The most distinctive feature of the target site was a tryptophan, a broad aromatic surface in a stretch of helix otherwise crowded with charge. The target was a protein from Alphaproteobacteria containing an antitoxin Xre/MbcA/ParS-like toxin-binding domain, and the chain used may be only one domain of it.

Target sequence: MTLGRVLRDPPSPCGRQWASPPRSSQQWKRRSEVYELAFDLLGGARPAAHFLGAHDAAFPGTLLSVAMGSAHGQLMVSKLVRRLASQSI

In this numbering the tryptophan is W28. Around it on the helices lay the basic residues R16, K29 and R31, the acidic residues E33, E36 and D40, and the aromatic residues Y35 and F39. P21, P22 and S24 supplied a nearby loop. A binder therefore faced a greasy aromatic surface beside charges of both signs.

The binder was a nanobody, a single antibody domain that usually meets its target through three variable loops, CDR1, CDR2 and CDR3. Its residues are numbered sequentially along the chain shown.

Starting binder sequence: QVQLVESGGGLVQAGGSLRLSCAASGRTSSIRELGWFRQAPGKEREFVAAILVRSGIAYYADSVKGRFTISRDNAKNTVYLQMNSLKPEDTAVYYCAADALSTGSGGSEYDIYWGQGTQVTVSS

Predicted structure:
């Protein structure tokens, strides 16, 4: 019951039928955003995959999994890749 | 301002195959990822597969890995979902989705655009 519960988007505060995206849709969007950022800043698919597949002691799991899991995780991983990219200037 | 039109759904026996198509139109140059979601009656919409436009990297939900394949054609405006070894639990409405630049009055954010869906029914 507590694990695997169906996640439902809350209704709009004004009562209109605003369907928030499903949770897996949000995770999909976060993946797109962080992967495209790493792809752009690190110069291609291979360095992006290396970065996102890495573990960092500050985070549980891979950087990709952290970024997909929450908006906060996405923010943290995005800051990390920007810092890494700025070191090569 | 991306429009998505799915096709290829239908009734198929367990163990059979179907190929879904999704044609994208509008501001397709802003699409960074195309994918498929599905929703069975009484369940929330769930991720099935997606493909990154720039890299061509594809990824899948665990429940379909090894049975489903997502691909794009050379025109880059059509994505396919090849569904093999179909099971009754694959019965759902399948939605094409695009992660693309929004043209809303407030800015230039990315958002998810949805097709109307195509029904897939797998009978035993």
């Amino acid at each position: 019951m507590t694990l695997g519960r169906v996640l439902r988007d809350p209704p709009s505060p004004c009562g209109r039928q605003w369907a928030s995206p499903p949770r897996s849709s949000q995770q999909w969007k976060r993946r797109s955003e962080v992967y495209e950022l790493a792809f752009d800043l690190l110069g291609g698919a291979r360095p992006a995959a290396h970065f996102l597949g890495a573990h960092d002691a500050a985070f549980p799991g891979t950087l990709l999994s952290v970024a997909m899991g929450s908006a906060h995780g996405q923010l943290m991983v995005s800051k990390l890749v920007r810092r890494l990219a700025s070191q090569s200037i | 301002q991306v429009q998505l039109v799915e096709s290829g759904g239908g009734l198929v026996q367990a163990g059979g195959s179907l190929r879904l198509s999704c044609a994208a139109s509008g501001r397709t140059s802003s699409i960074r990822e195309l994918g498929w979601f599905r929703q069975a009656p009484g369940k929330e919409r769930e991720f099935v597969a997606a493909i990154l436009v720039r890299s061509g990297i594809a990824y899948y939900a665990d429940s379909v890995k090894g049975r489903f394949t997502i691909s794009r054609d050379n025109a880059k405006n059509t994505v396919y979902l090849q569904m093999n070894s179909l099971k009754p639990e694959d019965t759902a409405v399948y939605y094409c989705a695009a992660d693309a630049l929004s043209t809303g009055s407030g800015g230039s954010e990315y958002d998810i655009y949805w097709g109307q869906g195509t029904q897939v029914t797998v009978s035993s």

Structures and binding outcomes alike were computed, not measured, so every effect described here is a prediction. The starting binder was the first working design, and each step was compared with the working design of that moment. The model could not place the starting binder on the target with confidence, so its contacts could not be read.

The first step was R54P, in CDR2. The swap was predicted to weaken affinity for the target, and R54 stayed. Neither version had a reliable placement, so contacts cannot explain the result. Arginine is long and positively charged, whereas proline is short, rigid and uncharged. One plausible reason is the loss of a positive charge that could have served the target's acidic residues.

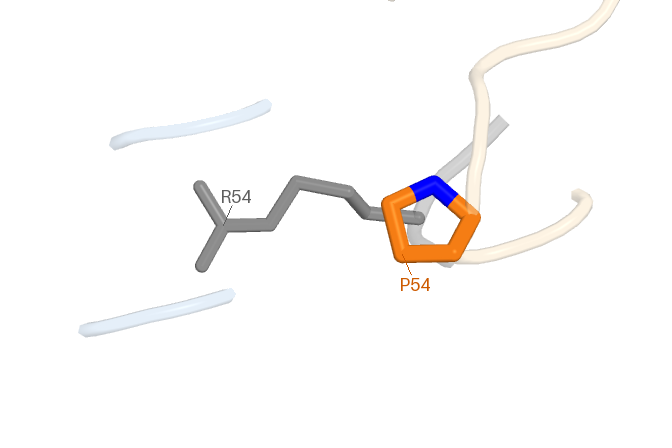
Close-up of R54P, with the old side chain in gray and the new one in orange; the target, whose residues are shown in blue in this series, has none close enough to be drawn. These views use one predicted model apiece and draw its polar contacts as dashes; a bond that most other predictions lack is treated as absent in the text.

The next step, A50V, also fell in CDR2. It was a predicted loss for binding, and A50 was kept. Valine is greasy like alanine but larger and branched. The added bulk may have been unwelcome, although the placement was again too uncertain to show what either side chain touched.

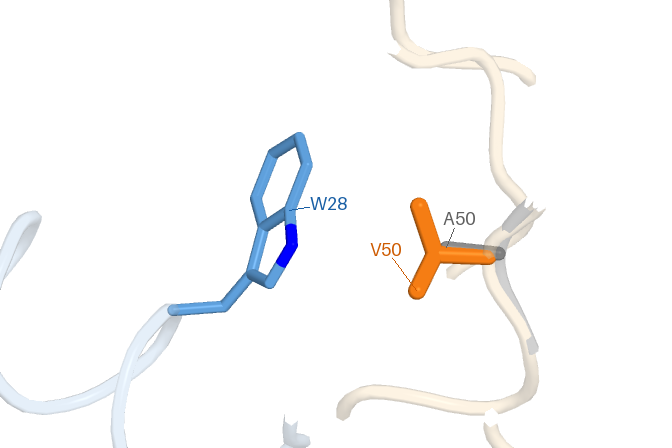
Close-up of A50V, with the target's W28 drawn.

D99K moved to CDR3 and reversed a charge. Predicted affinity for the target after D99K was reduced, so D99 remained. Aspartate is short and negative; lysine is long and positive. The target carries several basic residues around W28, so repulsion between like charges is a reasonable inference, but no dependable contacts were available to confirm it.

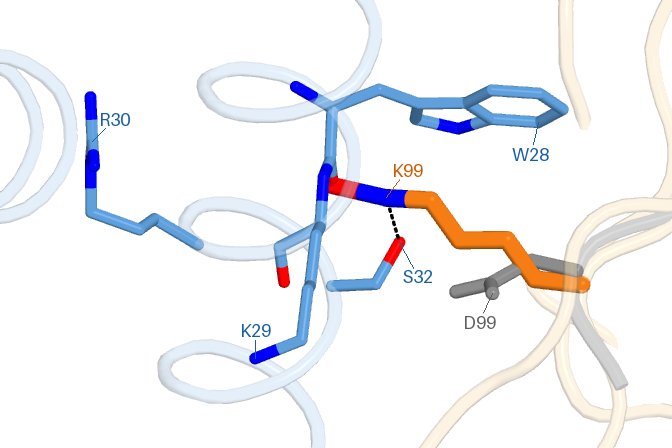
Close-up of D99K, with the target's W28, K29, R30 and S32 drawn.

Y110L, also in CDR3, replaced an aromatic side chain bearing a hydroxyl group with a purely greasy one. With Y110L in place, the binder was predicted to underperform the working design, which kept Y110. The loss of that polar group may have counted against leucine in a charged neighborhood. Without a confident pose before or after, this remained a suggestion.

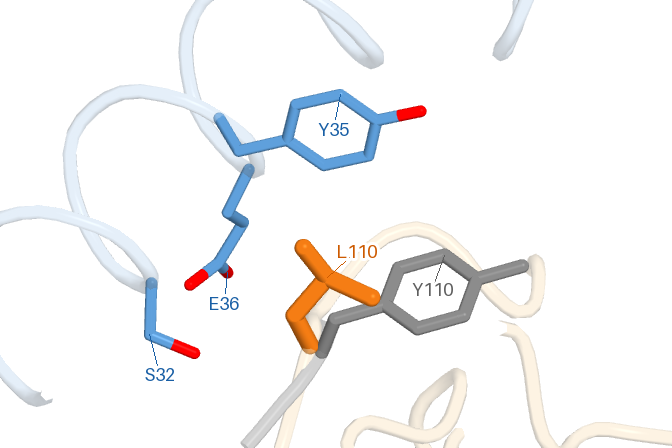
Close-up of Y110L, with the target's S32, Y35 and E36 drawn.

R54E returned to the CDR2 arginine and gave it the opposite charge. The swap was predicted to weaken affinity for the target, and R54 was retained. Glutamate is also long and polar, so length and polarity alone did not preserve the prediction. A negative charge could be repelled by the target's E33, E36 or D40, but the uncertain placement did not show which residues it met.

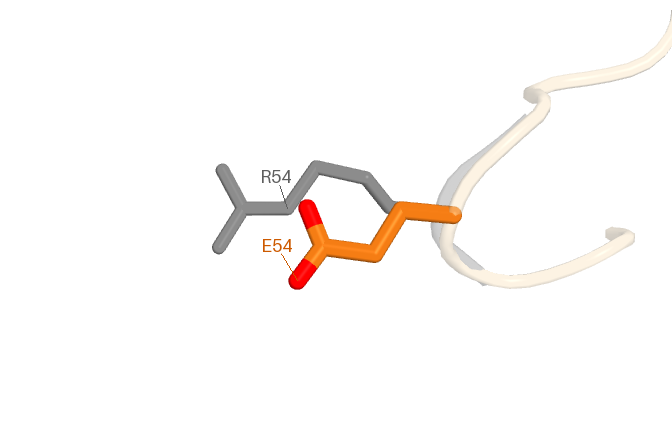
Close-up of R54E, with no target residue close enough to be drawn.

G35K, in CDR1, put a long, positively charged side chain where glycine had none. It was a predicted loss for binding, and the working design kept G35. The size of lysine may have been hard to accommodate at a position previously without a side chain. No trustworthy contact was seen in either version, so the cause stayed open.

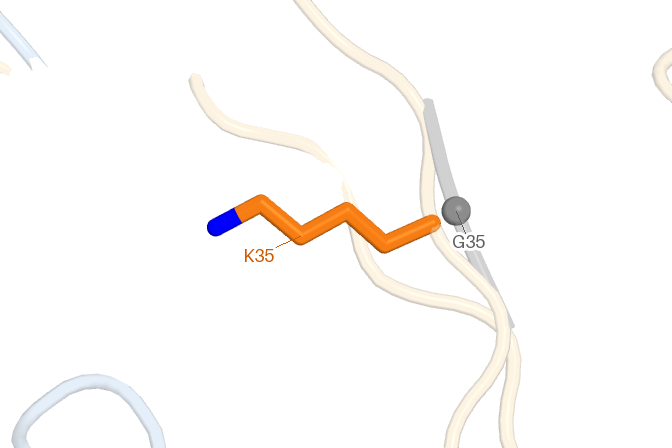
Close-up of G35K, with no target residue close enough to be drawn.

D99E revisited CDR3 with a milder change. Predicted affinity for the target after D99E was about unchanged, and D99 was carried on. Glutamate is longer than aspartate but has the same negative charge, which may be why the two were hard to separate. The model still offered no reliable contacts for either residue.

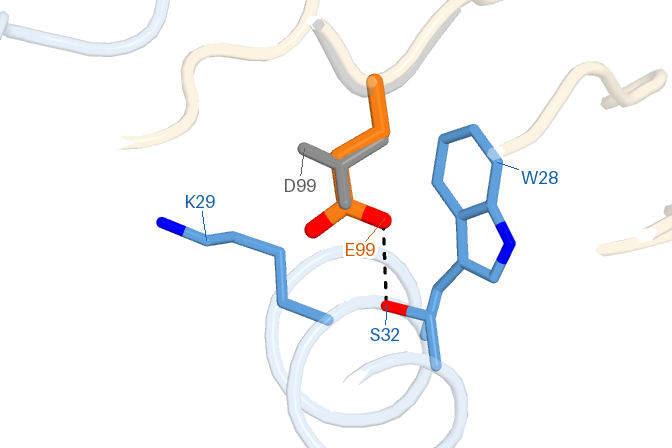
Close-up of D99E, with the target's W28, K29 and S32 drawn.

L52I exchanged one greasy CDR2 side chain for another of the same size but different branching. With L52I in place, the binder was predicted to outperform the working design by a large margin, and I52 was carried forward. The complex could now be placed with enough confidence to read its contacts, and I52 rested against the target's Y35. A greasy side chain suits that aromatic surface, but leucine is greasy too. With no dependable earlier pose for comparison, the contacts do not explain why so small a change had so large a predicted effect.

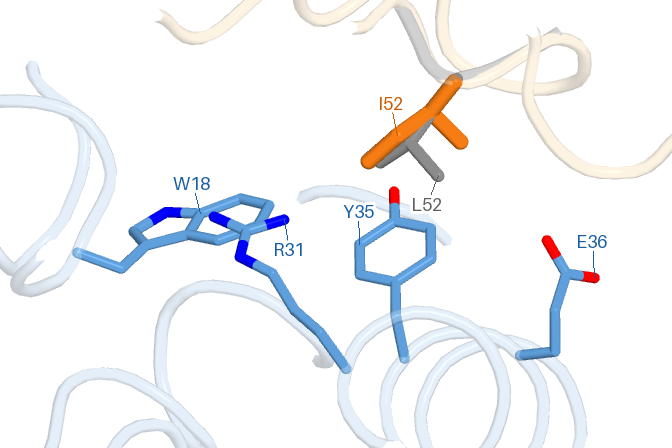
Close-up of L52I, with the target's W18, R31, Y35 and E36 drawn.

Y110S was made on the design carrying I52. The swap was predicted to improve affinity for the target, and S110 joined the working design. Y110 had made a hydrogen bond to the target's K29 through its backbone. S110 kept that bond, added a backbone hydrogen bond to E33, and made a further hydrogen bond to E33 with its side chain. Elsewhere, R54 gained a hydrogen bond to the backbone of E36, and D99 came to rest on W28. A small polar side chain probably suited this charged patch.

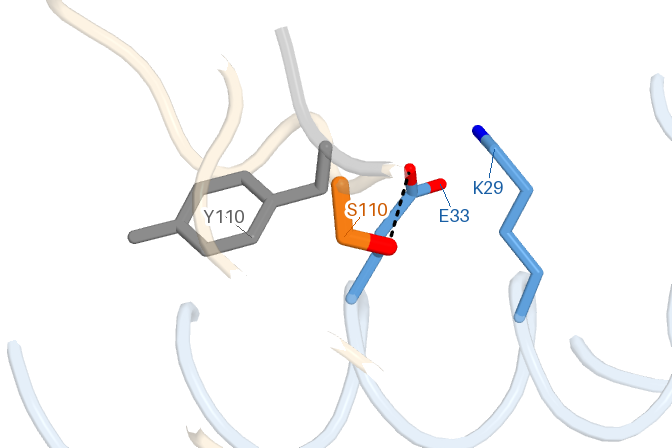
Close-up of Y110S, with the target's K29 and E33 drawn.

A58T enlarged a CDR2 side chain and gave it a hydroxyl group. It was predicted to be roughly binding-neutral, so A58 stayed. Neither alanine nor threonine held a steady contact with the target, which probably explains the small effect. The neighboring Y59 did gain contact with W28, but this brought no clear predicted benefit.

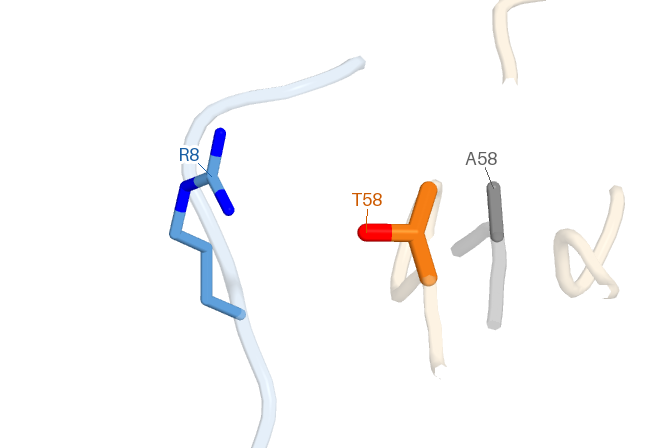
Close-up of A58T, with the target's R8 drawn.

E33G, in CDR1, removed a whole side chain. Predicted affinity for the target after E33G was greatly reduced, and the binder's E33 was retained. That glutamate had made a hydrogen bond to the target's W28 and lain against W28 and S32. Glycine has no side chain to replace those contacts, a likely reason for the loss. The variant no longer had a confident placement.

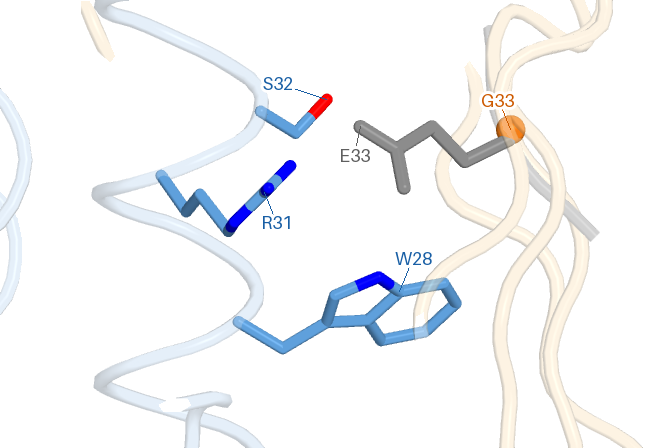
Close-up of E33G, with the target's W28, R31 and S32 drawn.

E33D tried a gentler change at the same CDR1 position. With E33D in place, the binder was predicted to underperform the working design by a large margin, and E33 stayed. Aspartate keeps the negative charge on a shorter side chain. In this version of the binder, the shorter reach may have failed to preserve the contacts with W28 and S32. Confidence in the pose was lost again, so no replacement contacts could be read.

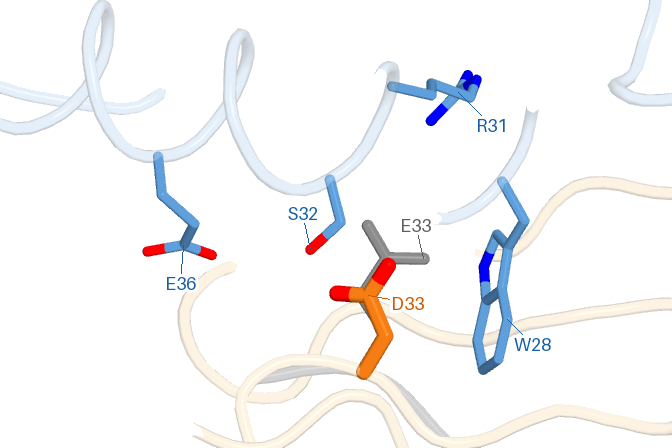
Close-up of E33D in the design carrying I52 and S110, with the target's W28, R31, S32 and E36 drawn.

A50P went back to the CDR2 alanine, which now lay against the target's W28. The swap was predicted to weaken affinity for the target greatly, and A50 was kept. Proline is bulkier and more rigid than alanine, so it may have fitted poorly beside the tryptophan. The model could no longer place the binder reliably, leaving the fate of that contact unknown.

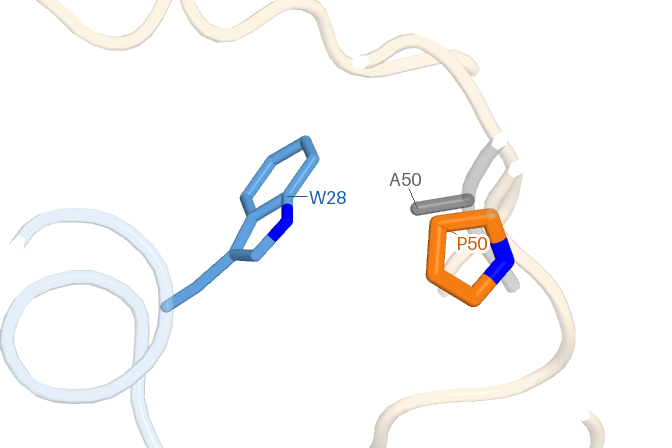
Close-up of A50P, with the target's W28 drawn.

D99V replaced a charged CDR3 side chain with a greasy one. It was a predicted gain for binding, and V99 was carried forward with I52 and S110. D99 had rested on W28 and made a hydrogen bond to S32; V99 gave up that bond but lay against both residues. Valine's greasy character probably suited the tryptophan better.

The surrounding contacts also shifted. The binder's R32 gained a salt bridge with the target's E36, S110 touched E33, and I112 touched K29. In exchange, F47 lost its contact and backbone hydrogen bond with R23, and R54 lost its hydrogen bond to the backbone of E36. The predicted gain therefore accompanied a wider rearrangement, not a single new contact.

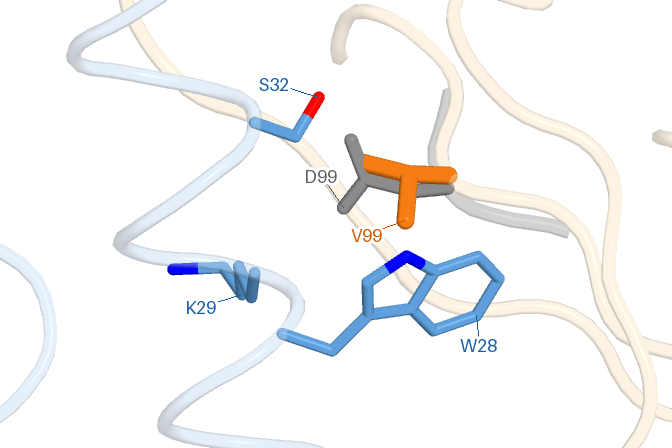
Close-up of D99V, with the target's W28, K29 and S32 drawn.

S110D added a negative charge to CDR3. Predicted affinity for the target after S110D was reduced, so S110 remained. Serine had touched K29 and E33 and made a backbone hydrogen bond to E33. Aspartate kept the contact and backbone bond with E33 but lost the contact with K29. It also brought a negative charge close to the acidic E33, and that repulsion is the likely drawback.

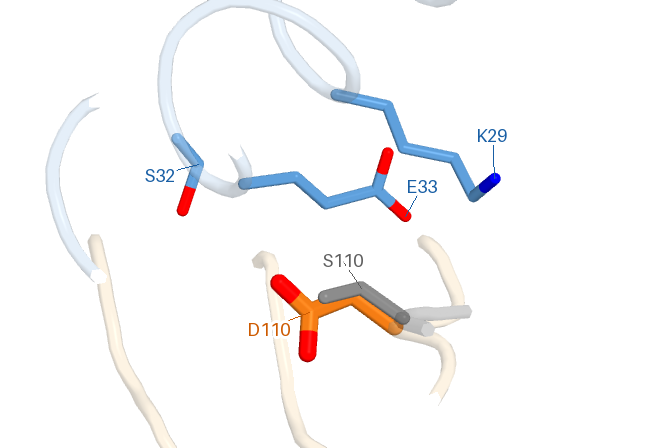
Close-up of S110D, with the target's K29, S32 and E33 drawn.

S108V, also in CDR3, exchanged a small polar side chain for a greasy one. With S108V in place, the binder was predicted to match the working design approximately, and S108 stayed. Both residues made only a marginal contact with the target's E33. So little involvement at the interface probably left the chemistry of this side chain with little influence.

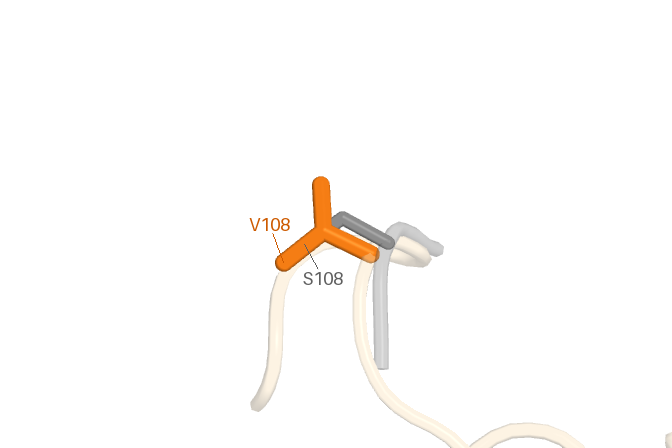
Close-up of S108V, with no target residue close enough to be drawn.

E33D was then tested again, now alongside V99 as well as I52 and S110. The swap was predicted to leave affinity for the target about as it was, and E33 was retained. D33 lost the hydrogen bond to W28 but still lay against W28 and S32, and it gained a hydrogen bond to S32. It also sat near the like-charged E36. Y59 gained contact with W28, and V99 with K29. These gains may have offset the losses, but the contacts do not settle why this background tolerated aspartate.

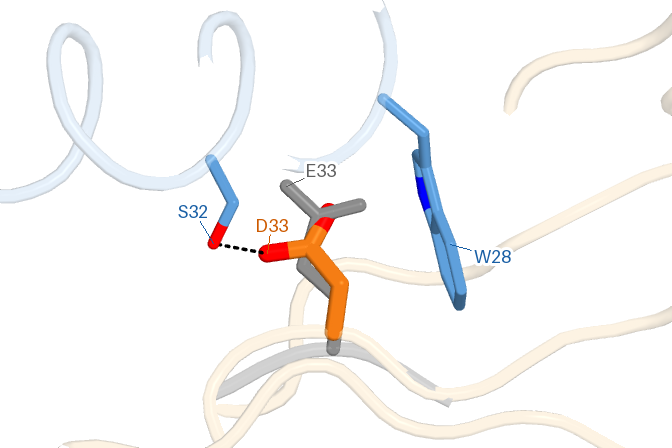
Close-up of E33D in the design carrying I52, S110 and V99, with the target's W28 and S32 drawn.

The overall best was the working design carrying L52I, Y110S and D99V. It was predicted to bind far better than the starting binder, and its modelled interface was confident.

Final binder sequence: QVQLVESGGGLVQAGGSLRLSCAASGRTSSIRELGWFRQAPGKEREFVAAIIVRSGIAYYADSVKGRFTISRDNAKNTVYLQMNSLKPEDTAVYYCAAVALSTGSGGSESDIYWGQGTQVTVSS

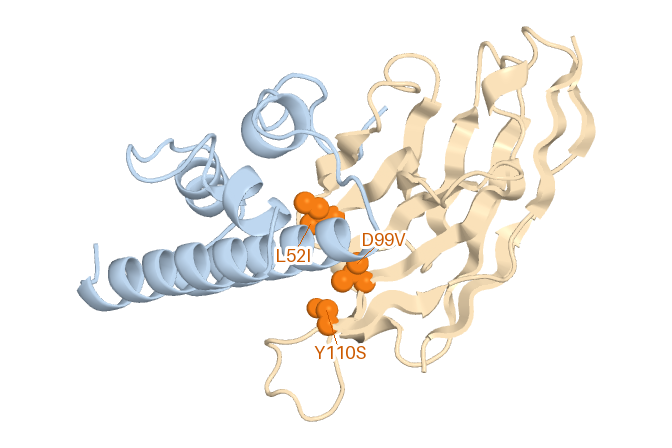
The whole final complex, with the target in pale blue, the binder in pale orange, and the side chains changed by L52I, Y110S and D99V as orange spheres.

The predictions favor a binder that surrounds the target's W28 with compact, mostly greasy side chains. In the final model, A50, A97, V99 and the framework residue F37 all touched it, while E33 and Y59 made hydrogen bonds to it. Position 50 appears to need something small: both valine and proline were predicted to be worse. At position 99, valine was favored, glutamate was about equal to aspartate, and lysine was disfavored. Glutamate is the safer choice at position 33, since aspartate was tolerated only in the later design and glycine was strongly disfavored.

Beside the tryptophan, the acidic patch favors positive charge. R32 paired with E36, and R54 with E36 and D40; proline and glutamate at position 54 were both predicted losses, though judged before a reliable pose existed. Position 52 favors isoleucine against Y35, for reasons the contacts leave open. Position 110 favors small, polar serine near K29 and E33, not leucine or a negatively charged aspartate. I112 added greasy contact with S25 and K29, while F47 covered P21 and P22, but neither position was varied. Positions 58 and 108 seem to offer little leverage, judging by the one swap tried at each. Lysine at position 35 is best avoided, although the reason remains uncertain.